The target was the glycine cleavage system transcriptional repressor of Enterobacterales, or possibly a single domain of it. Its binding site comprised a β-strand near the C-terminus, the preceding helix and the adjoining loops.

Target sequence: MPIPDKHFLVLTALGTDRPGIVDTITQLVSQCGCNIEDSRLAMFGQEFTFIMLLSGGWNAIAQLEALLPIKSAELDLLTVMKRTKMGAPVSYPSTITAKVDIEDAPGIVERFTNLFSQHHFNLAELVSKTHPSEDGTPARLEIQITAHNPLDDHGLVIHEKFNQLCTELNAQGTISIVNSLMMKQ

Starting minibinder sequence: MTNREKMLELADEIIDEKLEEMEKLIEESDDDDPYDVEVENTLSNNGGSDDDFELTISFRLRRLRRR

Modelled complex:
Amino acid sequence: MPIPDKHFLVLTALGTDRPGIVDTITQLVSQCGCNIEDSRLAMFGQEFTFIMLLSGGWNAIAQLEALLPIKSAELDLLTVMKRTKMGAPVSYPSTITAKVDIEDAPGIVERFTNLFSQHHFNLAELVSKTHPSEDGTPARLEIQITAHNPLDDHGLVIHEKFNQLCTELNAQGTISIVNSLMMKQ
Amino acid sequence: MTNREKMLELADEIIDEKLEEMEKLIEESDDDDPYDVEVENTLSNNGGSDDDFELTISFRLRRLRRR
Repeated sequence: MPIPDKHFLVLTALGTDRPGIVDTITQLVSQCGCNIEDSRLAMFGQEFTFIMLLSGGWNAIAQLEALLPIKSAELDLLTVMKRTKMGAPVSYPSTITAKVDIEDAPGIVERFTNLFSQHHFNLAELVSKTHPSEDGTPARLEIQITAHNPLDDHGLVIHEKFNQLCTELNAQGTISIVNSLMMKQ
Repeated sequence: MTNREKMLELADEIIDEKLEEMEKLIEESDDDDPYDVEVENTLSNNGGSDDDFELTISFRLRRLRRR
């Protein structure tokens, strides 16, 4: 029996949060015969964003591409779709997590992302949140970065550079490198 | 090199040495079960001072038994 070709679509939806909107989108995806391979949802102000990696047969993806704009207009959503491919499975020897707490100021996130970029780490996730001042104290910025190192030993160099950057910026920070390996065949 | 840099290099050497020792003990074991080994090396900076940091190293070993 032939194996059906699998096609992939990245879908992003942005809109004002209201009850049932995510369920409506996922129902449309299911009705077209697509599968959700990965997804993320986040709230930003009064808006939500919902990002999905979808898979399905050629006809299922094409049907969703045809129907989603209509549904988006009904729901008052901004949607973007892009055909894509499943990336090759990659096993990285190291996972790096950095957490930063600092007085908020312009350019802070860039300083930390630049550090990781200079060491050629693959950024997997970046989350930042500003906590407003409540009682005259300055607003605080929290940053969490998850990255992967294709090389085992470069992570310990990053500890020193991260520490130096935190000291320069008067930041509280934690950086962890997790290595996983299998012993005994 | 600063003392901190020396300590970080020593920590890396300790990790490698202990992983080699663990692998030797596991290979010499009578069981044939594989082990999943996870090493976490964490540096925490408490803000504002180059000397105010914490380094933690932990190992997690899990035997993957068949049943």

All structures were computed, and changes in binding reflect a model's assessment of the interface, not measurements. The binder had 67 residues, so every higher residue number below belongs to the target. Its first strand paired with the target strand from G173 to M183, while its first helix reached from target E160 to K184. Each design was made from, and compared with, the best one so far, termed the baseline.

The R4I/D12R/E23R mutant was predicted to bind the target more avidly than the starting design. All three edits lay in the first helix. Position 4 exchanged a salt bridge with target E160 for a glancing contact with N163, R12 rested against L156, which the shorter aspartate had only grazed, and R23 kept the contact with M183. The long aliphatic stem of R12 may have suited the leucine, although no edit was tested alone. This design became the baseline.

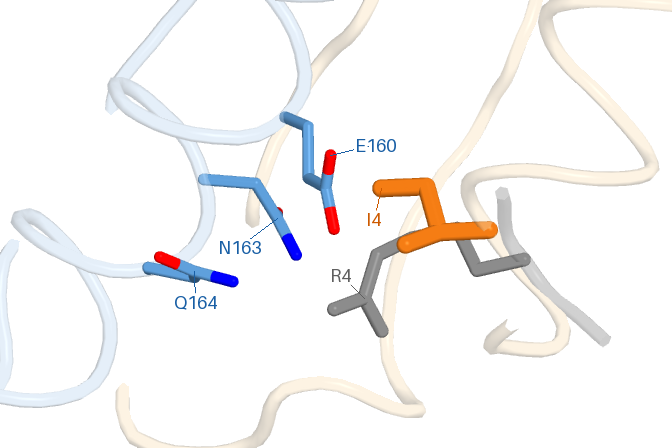
Binder edit R4I, with the old side chain in gray, the new one in orange, and target E160, N163 and Q164 in blue. Only one of the repeated predictions is pictured each time, with dashes for its possible hydrogen bonds; the discussion ignores those that don't recur across predictions.

Following L19W and D50S, the target was expected to be bound less well than by the baseline. In the helix, tryptophan extended the contact with target M183 to S180 and L181. In the loop, serine kept the backbone hydrogen bonds to N163 and T167 but lost the aspartate's side-chain bond to N163. The broader contact apparently did not offset either the added bulk or the lost bond.

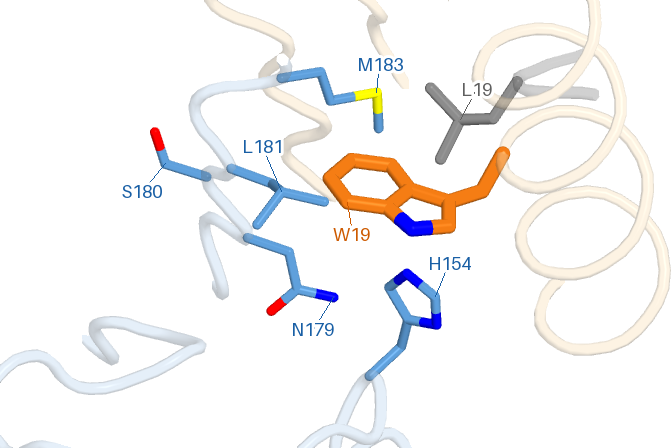
L19W beside target S180, L181 and M183.

With P34S and N41D in place, the binder was modelled as binding far worse. Serine gave up the loop proline's close contact with target M182, and neighboring backbone bonds to K184 disappeared. D41 preserved the strand pairing with I177 but set a carboxylate against L156, probably a poor environment for a charge.

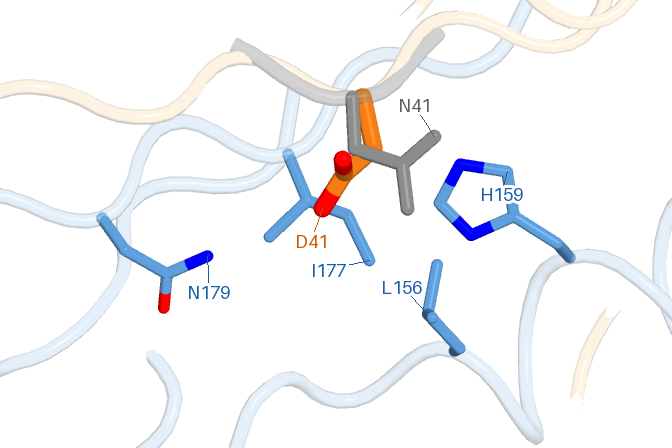
N41D beside target L156, H159 and I177.

L43A and G47Y were expected to weaken the complex greatly. The strand residue L43 had lain against target H159, N163 and I175, whereas alanine retained only the backbone pairing. Position 47, in a loop, made marginal contact before and after, so the space vacated by leucine seemed the likelier cause.

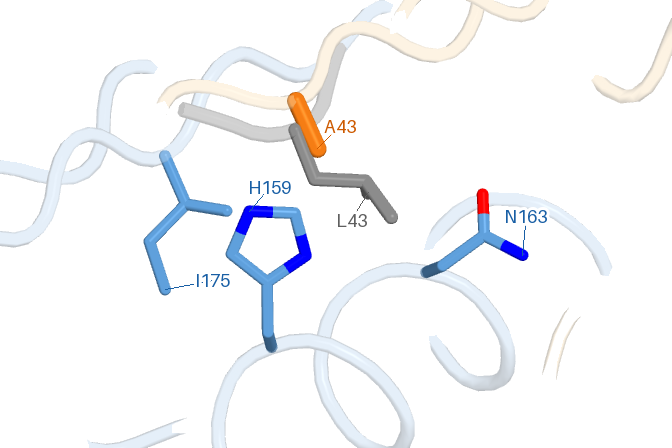
L43A beside target H159, N163 and I175.

Our calculations indicated that I26Q and T42I strongly disfavored complex formation. No reliable binding arrangement emerged, leaving only the old contacts to interpret. I26 in the helix had leaned on target M183 and K184, and T42 in the strand had hydrogen-bonded to S176. The edits made a nonpolar contact residue polar and removed a bonding hydroxyl, and either could have been costly.

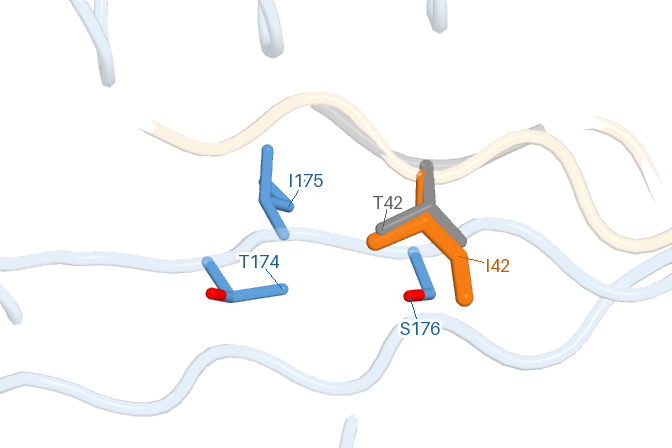
T42I laid onto the baseline pose, beside target T174, I175 and S176.

The L8Y/V39L mutant was predicted to bind much less avidly than the baseline, and its position on the target was uncertain. L8 had fitted between the binder helix and target L156, H159 and E160, while V39 had paired through its backbone with N179. Both replacements were larger, which suggested crowding without demonstrating it.

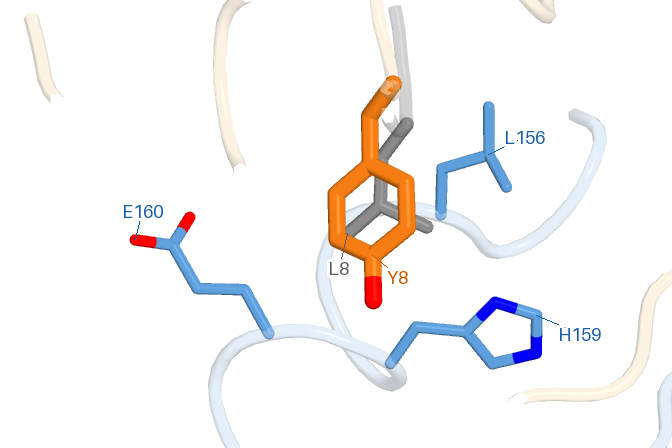
L8Y beside target L156, H159 and E160.

Following L43F and N45L, predicted binding was far poorer, and the binder could not be placed with confidence. Besides enlarging residue 43, these strand edits removed the N45 amide, which had hydrogen-bonded to target N163 and T167 while resting on C166. Leucine is similar in size to asparagine, but its side chain cannot form such bonds.

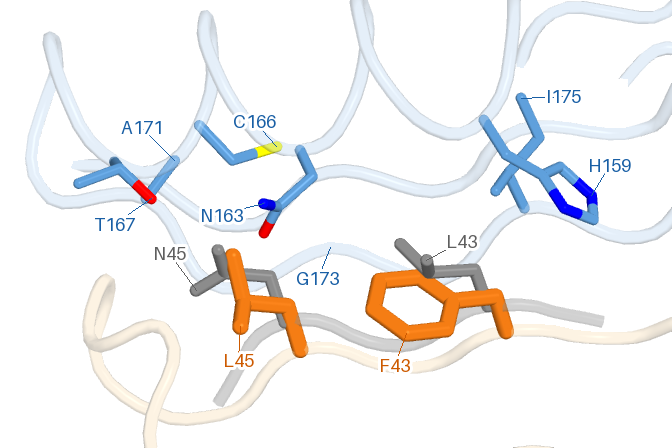
N45L and L43F beside target H159, N163, C166 and T167.

With I4Y, S49N and L64M in place, the binder was expected to bind much worse, and no dependable complex was obtained. I4 in the helix and S49 in a loop had only brushed target N163 and T167, respectively, while the loop residue L64 had lain on M182. These modest contacts did not explain so large a loss.

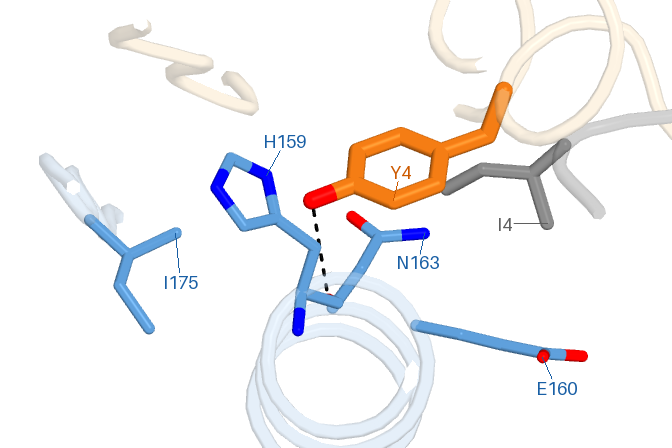
I4Y beside target H159, E160 and N163.

D33Y and L43F were expected to weaken the complex. Loop position 33 remained peripheral, and F43 reached the same target residues as leucine, namely H159, N163 and I175. Elsewhere, however, binder L19 lost contact with M183, P34 with M182, and N45 with the backbone of N163. The aromatic rings may have been accommodated at the expense of the wider fit.

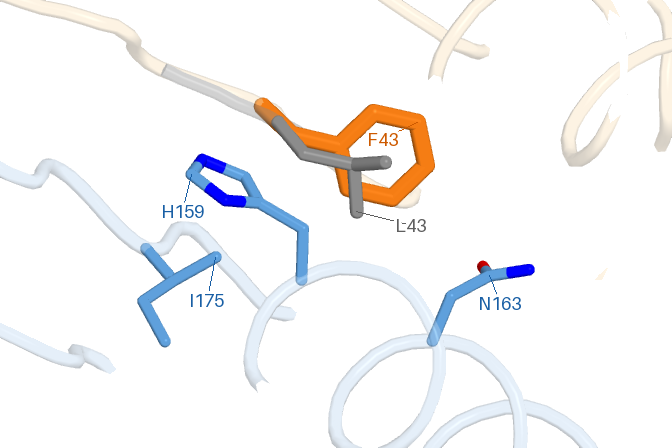
L43F beside target H159, N163 and I175.

Our calculations indicated that E5Q and D50E favored complex formation. In the helix, E5 had held a negative charge close to target E160, and glutamine replaced that likely repulsion with a hydrogen bond. Binder I4 also settled against E160. In the loop, the longer E50 gave up a side-chain bond to N163 but kept its backbone bonds and lay along Q164 and T167. Either edit could have supplied the gain, which came despite lost backbone bonds to K184. Both entered the baseline.

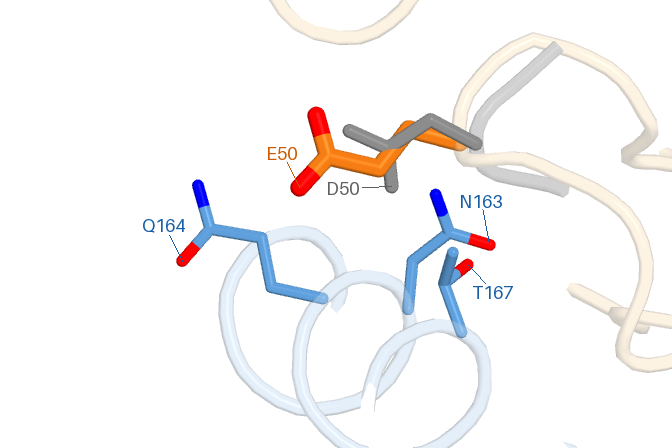
D50E beside target N163, Q164 and T167.

The N41I/E50Y mutant was predicted to bind far less avidly than this new baseline. I41 added seemingly suitable packing against target L156 and H159, but Y50 retained none of the glutamate's steady contacts, and binder I4 came away from E160 and N163. Release of the loop from the target helix was a plausible cause, although isoleucine may have contributed.

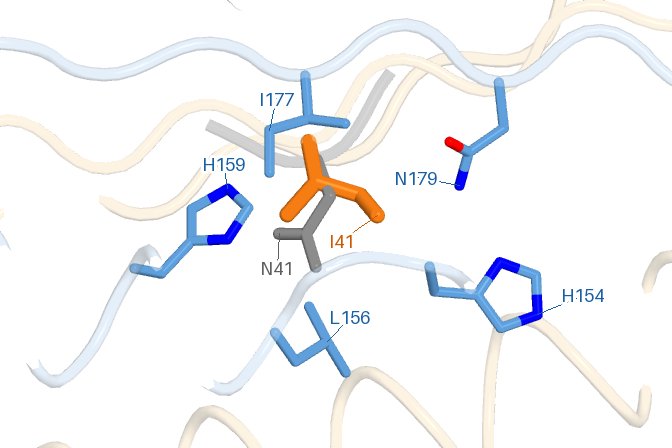
N41I beside target L156, H159 and I177.

Following Y35F, D36W and G47F, the target was expected to be bound much more poorly, with no trustworthy geometry for the complex. In the strand, Y35 had paired with target M183 and D36 had skimmed S180 and L181. The loop residue G47 had formed a backbone bond with A171. Lost glycine flexibility or the bulk of tryptophan might have disturbed the pairing at either end.

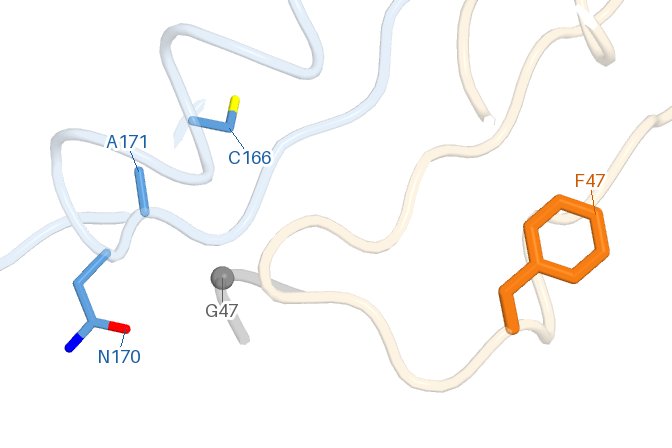
G47F laid onto the baseline pose, beside target C166, N170 and A171.

With L19Y and L64I in place, the binder was modelled as binding about as well as the baseline. Tyrosine kept the contact with target M183 but not L181, and position 64 stayed at the fringe of M182. Backbone bonds to K184 returned without evident net benefit. The edits appeared tolerated, but were not carried forward.

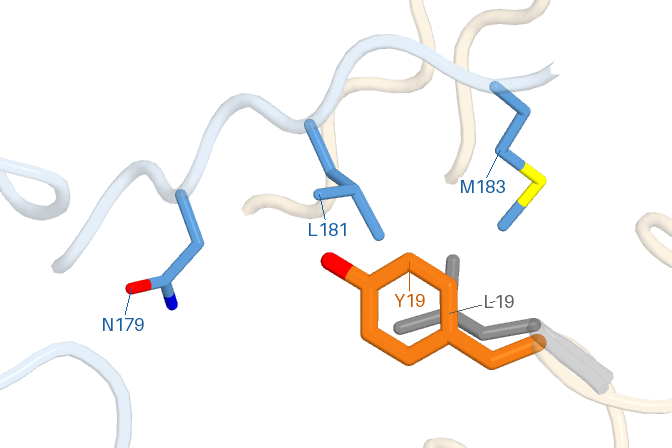
L19Y beside target N179, L181 and M183.

L19I and L43K were expected to weaken the complex severely, and the bound arrangement was unresolved. Lysine introduced a charge where leucine had fitted against target H159, N163 and I175. Isoleucine, which is less favorable in helices, reshaped the residue facing L181 and M183. Given the earlier designs altering L43, lysine was the stronger suspect.

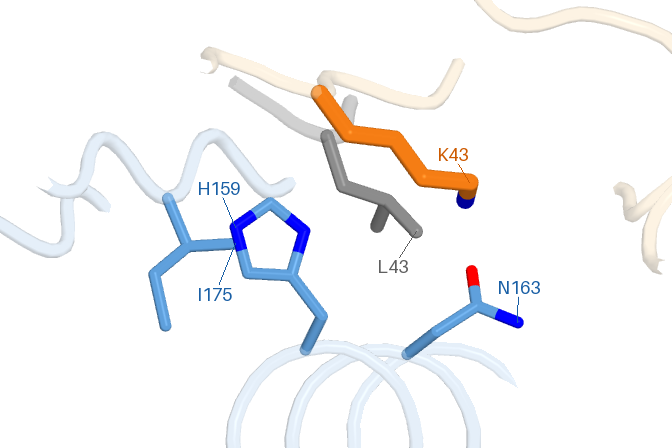
L43K beside target H159, N163 and I175.

Our calculations indicated that R23L and N45W strongly disfavored complex formation, again without a credible placement. R23 had rested on target M183, and N45 had bonded to N163 and T167. Tryptophan was probably too large for the latter site and, like leucine before it, could not reproduce the amide's bonding.

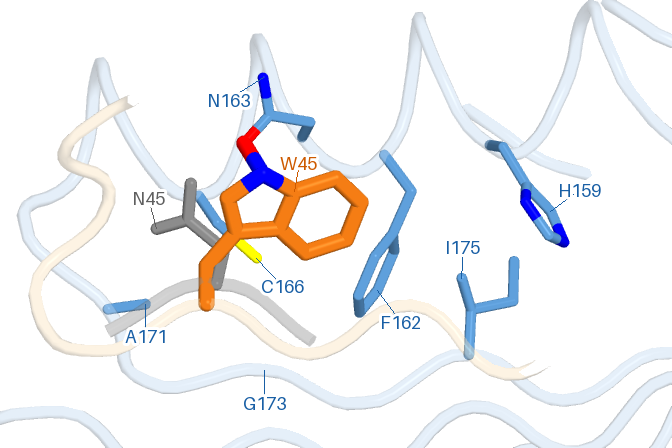
N45W beside target F162, N163, C166 and G173.

The D36L/N41V mutant was predicted to bind more avidly than the baseline. Both edits made strand residues nonpolar. L36 lay against target M182, whereas aspartate had hardly engaged the target. V41 kept its backbone bonds and added side-chain contact with L156 and H159. Valine favors β-strands and may have fitted better than the charged aspartate or larger isoleucine, although each had been accompanied by a different edit. This design became the baseline.

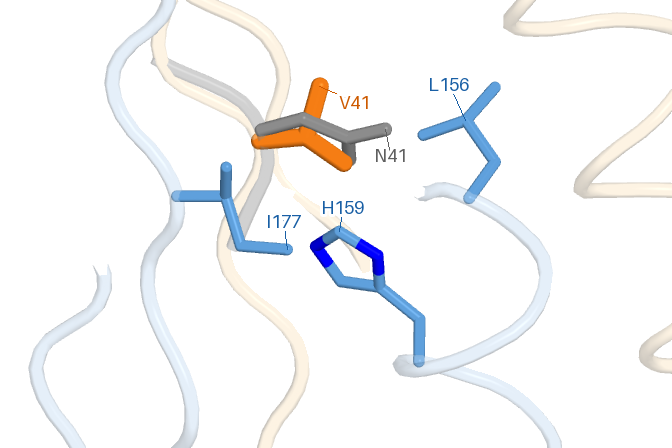
N41V beside target L156, H159 and I177.

Following V37L, E50P and F53M, predicted binding fell sharply. L37 reproduced the valine's strand contacts with target L181 and M183, and M53 lost only a faint contact with N163. P50, however, lost both the backbone bond to N163 and the packing along Q164 and T167. Proline restricts the backbone and lacks an amide hydrogen, so it may have distorted this loop.

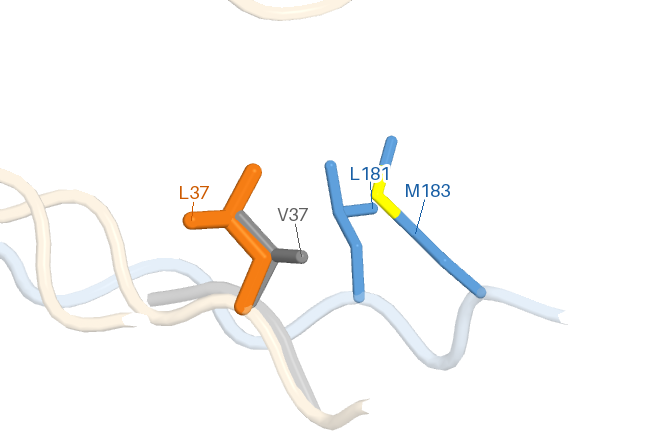
V37L beside target L181 and M183.

With I4R, V41N and N46L in place, the binder was expected to bind far worse. The restored R4 did not recover its original salt bridge and lost the isoleucine's contacts with target E160 and N163, while binder Q5 also separated from E160. N41 no longer reached L156, and loop position 46 remained marginal. This was consistent with I4 and V41 being useful, although an effect of N46L could not be excluded.

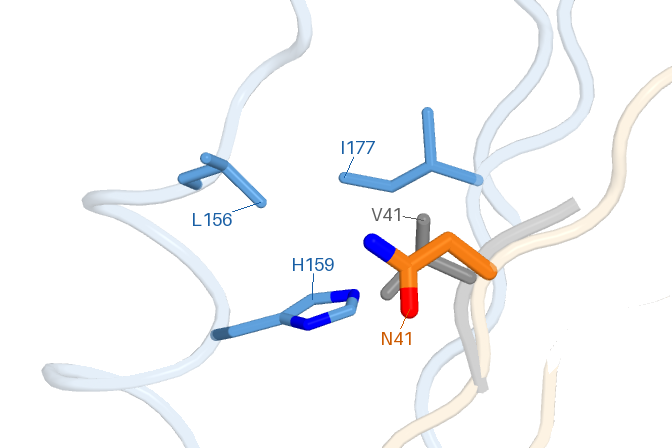
V41N beside target L156, H159 and I177.

The best design overall therefore combined R4I, E5Q, D12R, E23R, D36L, N41V and D50E. It was predicted to bind far better than the starting design, and its interface was modelled with confidence.

Final sequence: MTNIQKMLELAREIIDEKLEEMRKLIEESDDDDPYLVEVEVTLSNNGGSEDDFELTISFRLRRLRRR

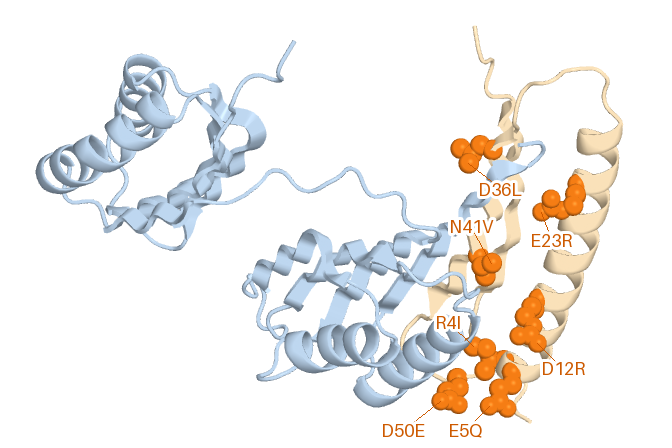
The final complex, with the target in pale blue, the binder in pale orange and the side chains that differ from the start as orange spheres.

Taken together, the predictions favored a binder strand paired with the target from G173 to M183, with side chains matched to their surroundings. Because edits always came in groups, the preferences at single positions remain inferences. Nonpolar residues suited binder position 36 against target M182, position 41 (valine) against L156 and H159, and position 43 (leucine) against H159 and N163, with L19 and I26 covering M183 from the helix. Polar residues suited the hydrogen-bonding sites, notably T42 opposite target S176 and N45 opposite N163 and T167. Along the target helix, the favored combination was nonpolar I4 and neutral, hydrogen-bonding Q5 beside E160, with E50 holding the loop against Q164 and T167. The predictions disfavored designs that replaced L43 or N45, put a charge at position 41, placed aromatic residues at 8 or 47, or detached the loop with tyrosine or proline at 50.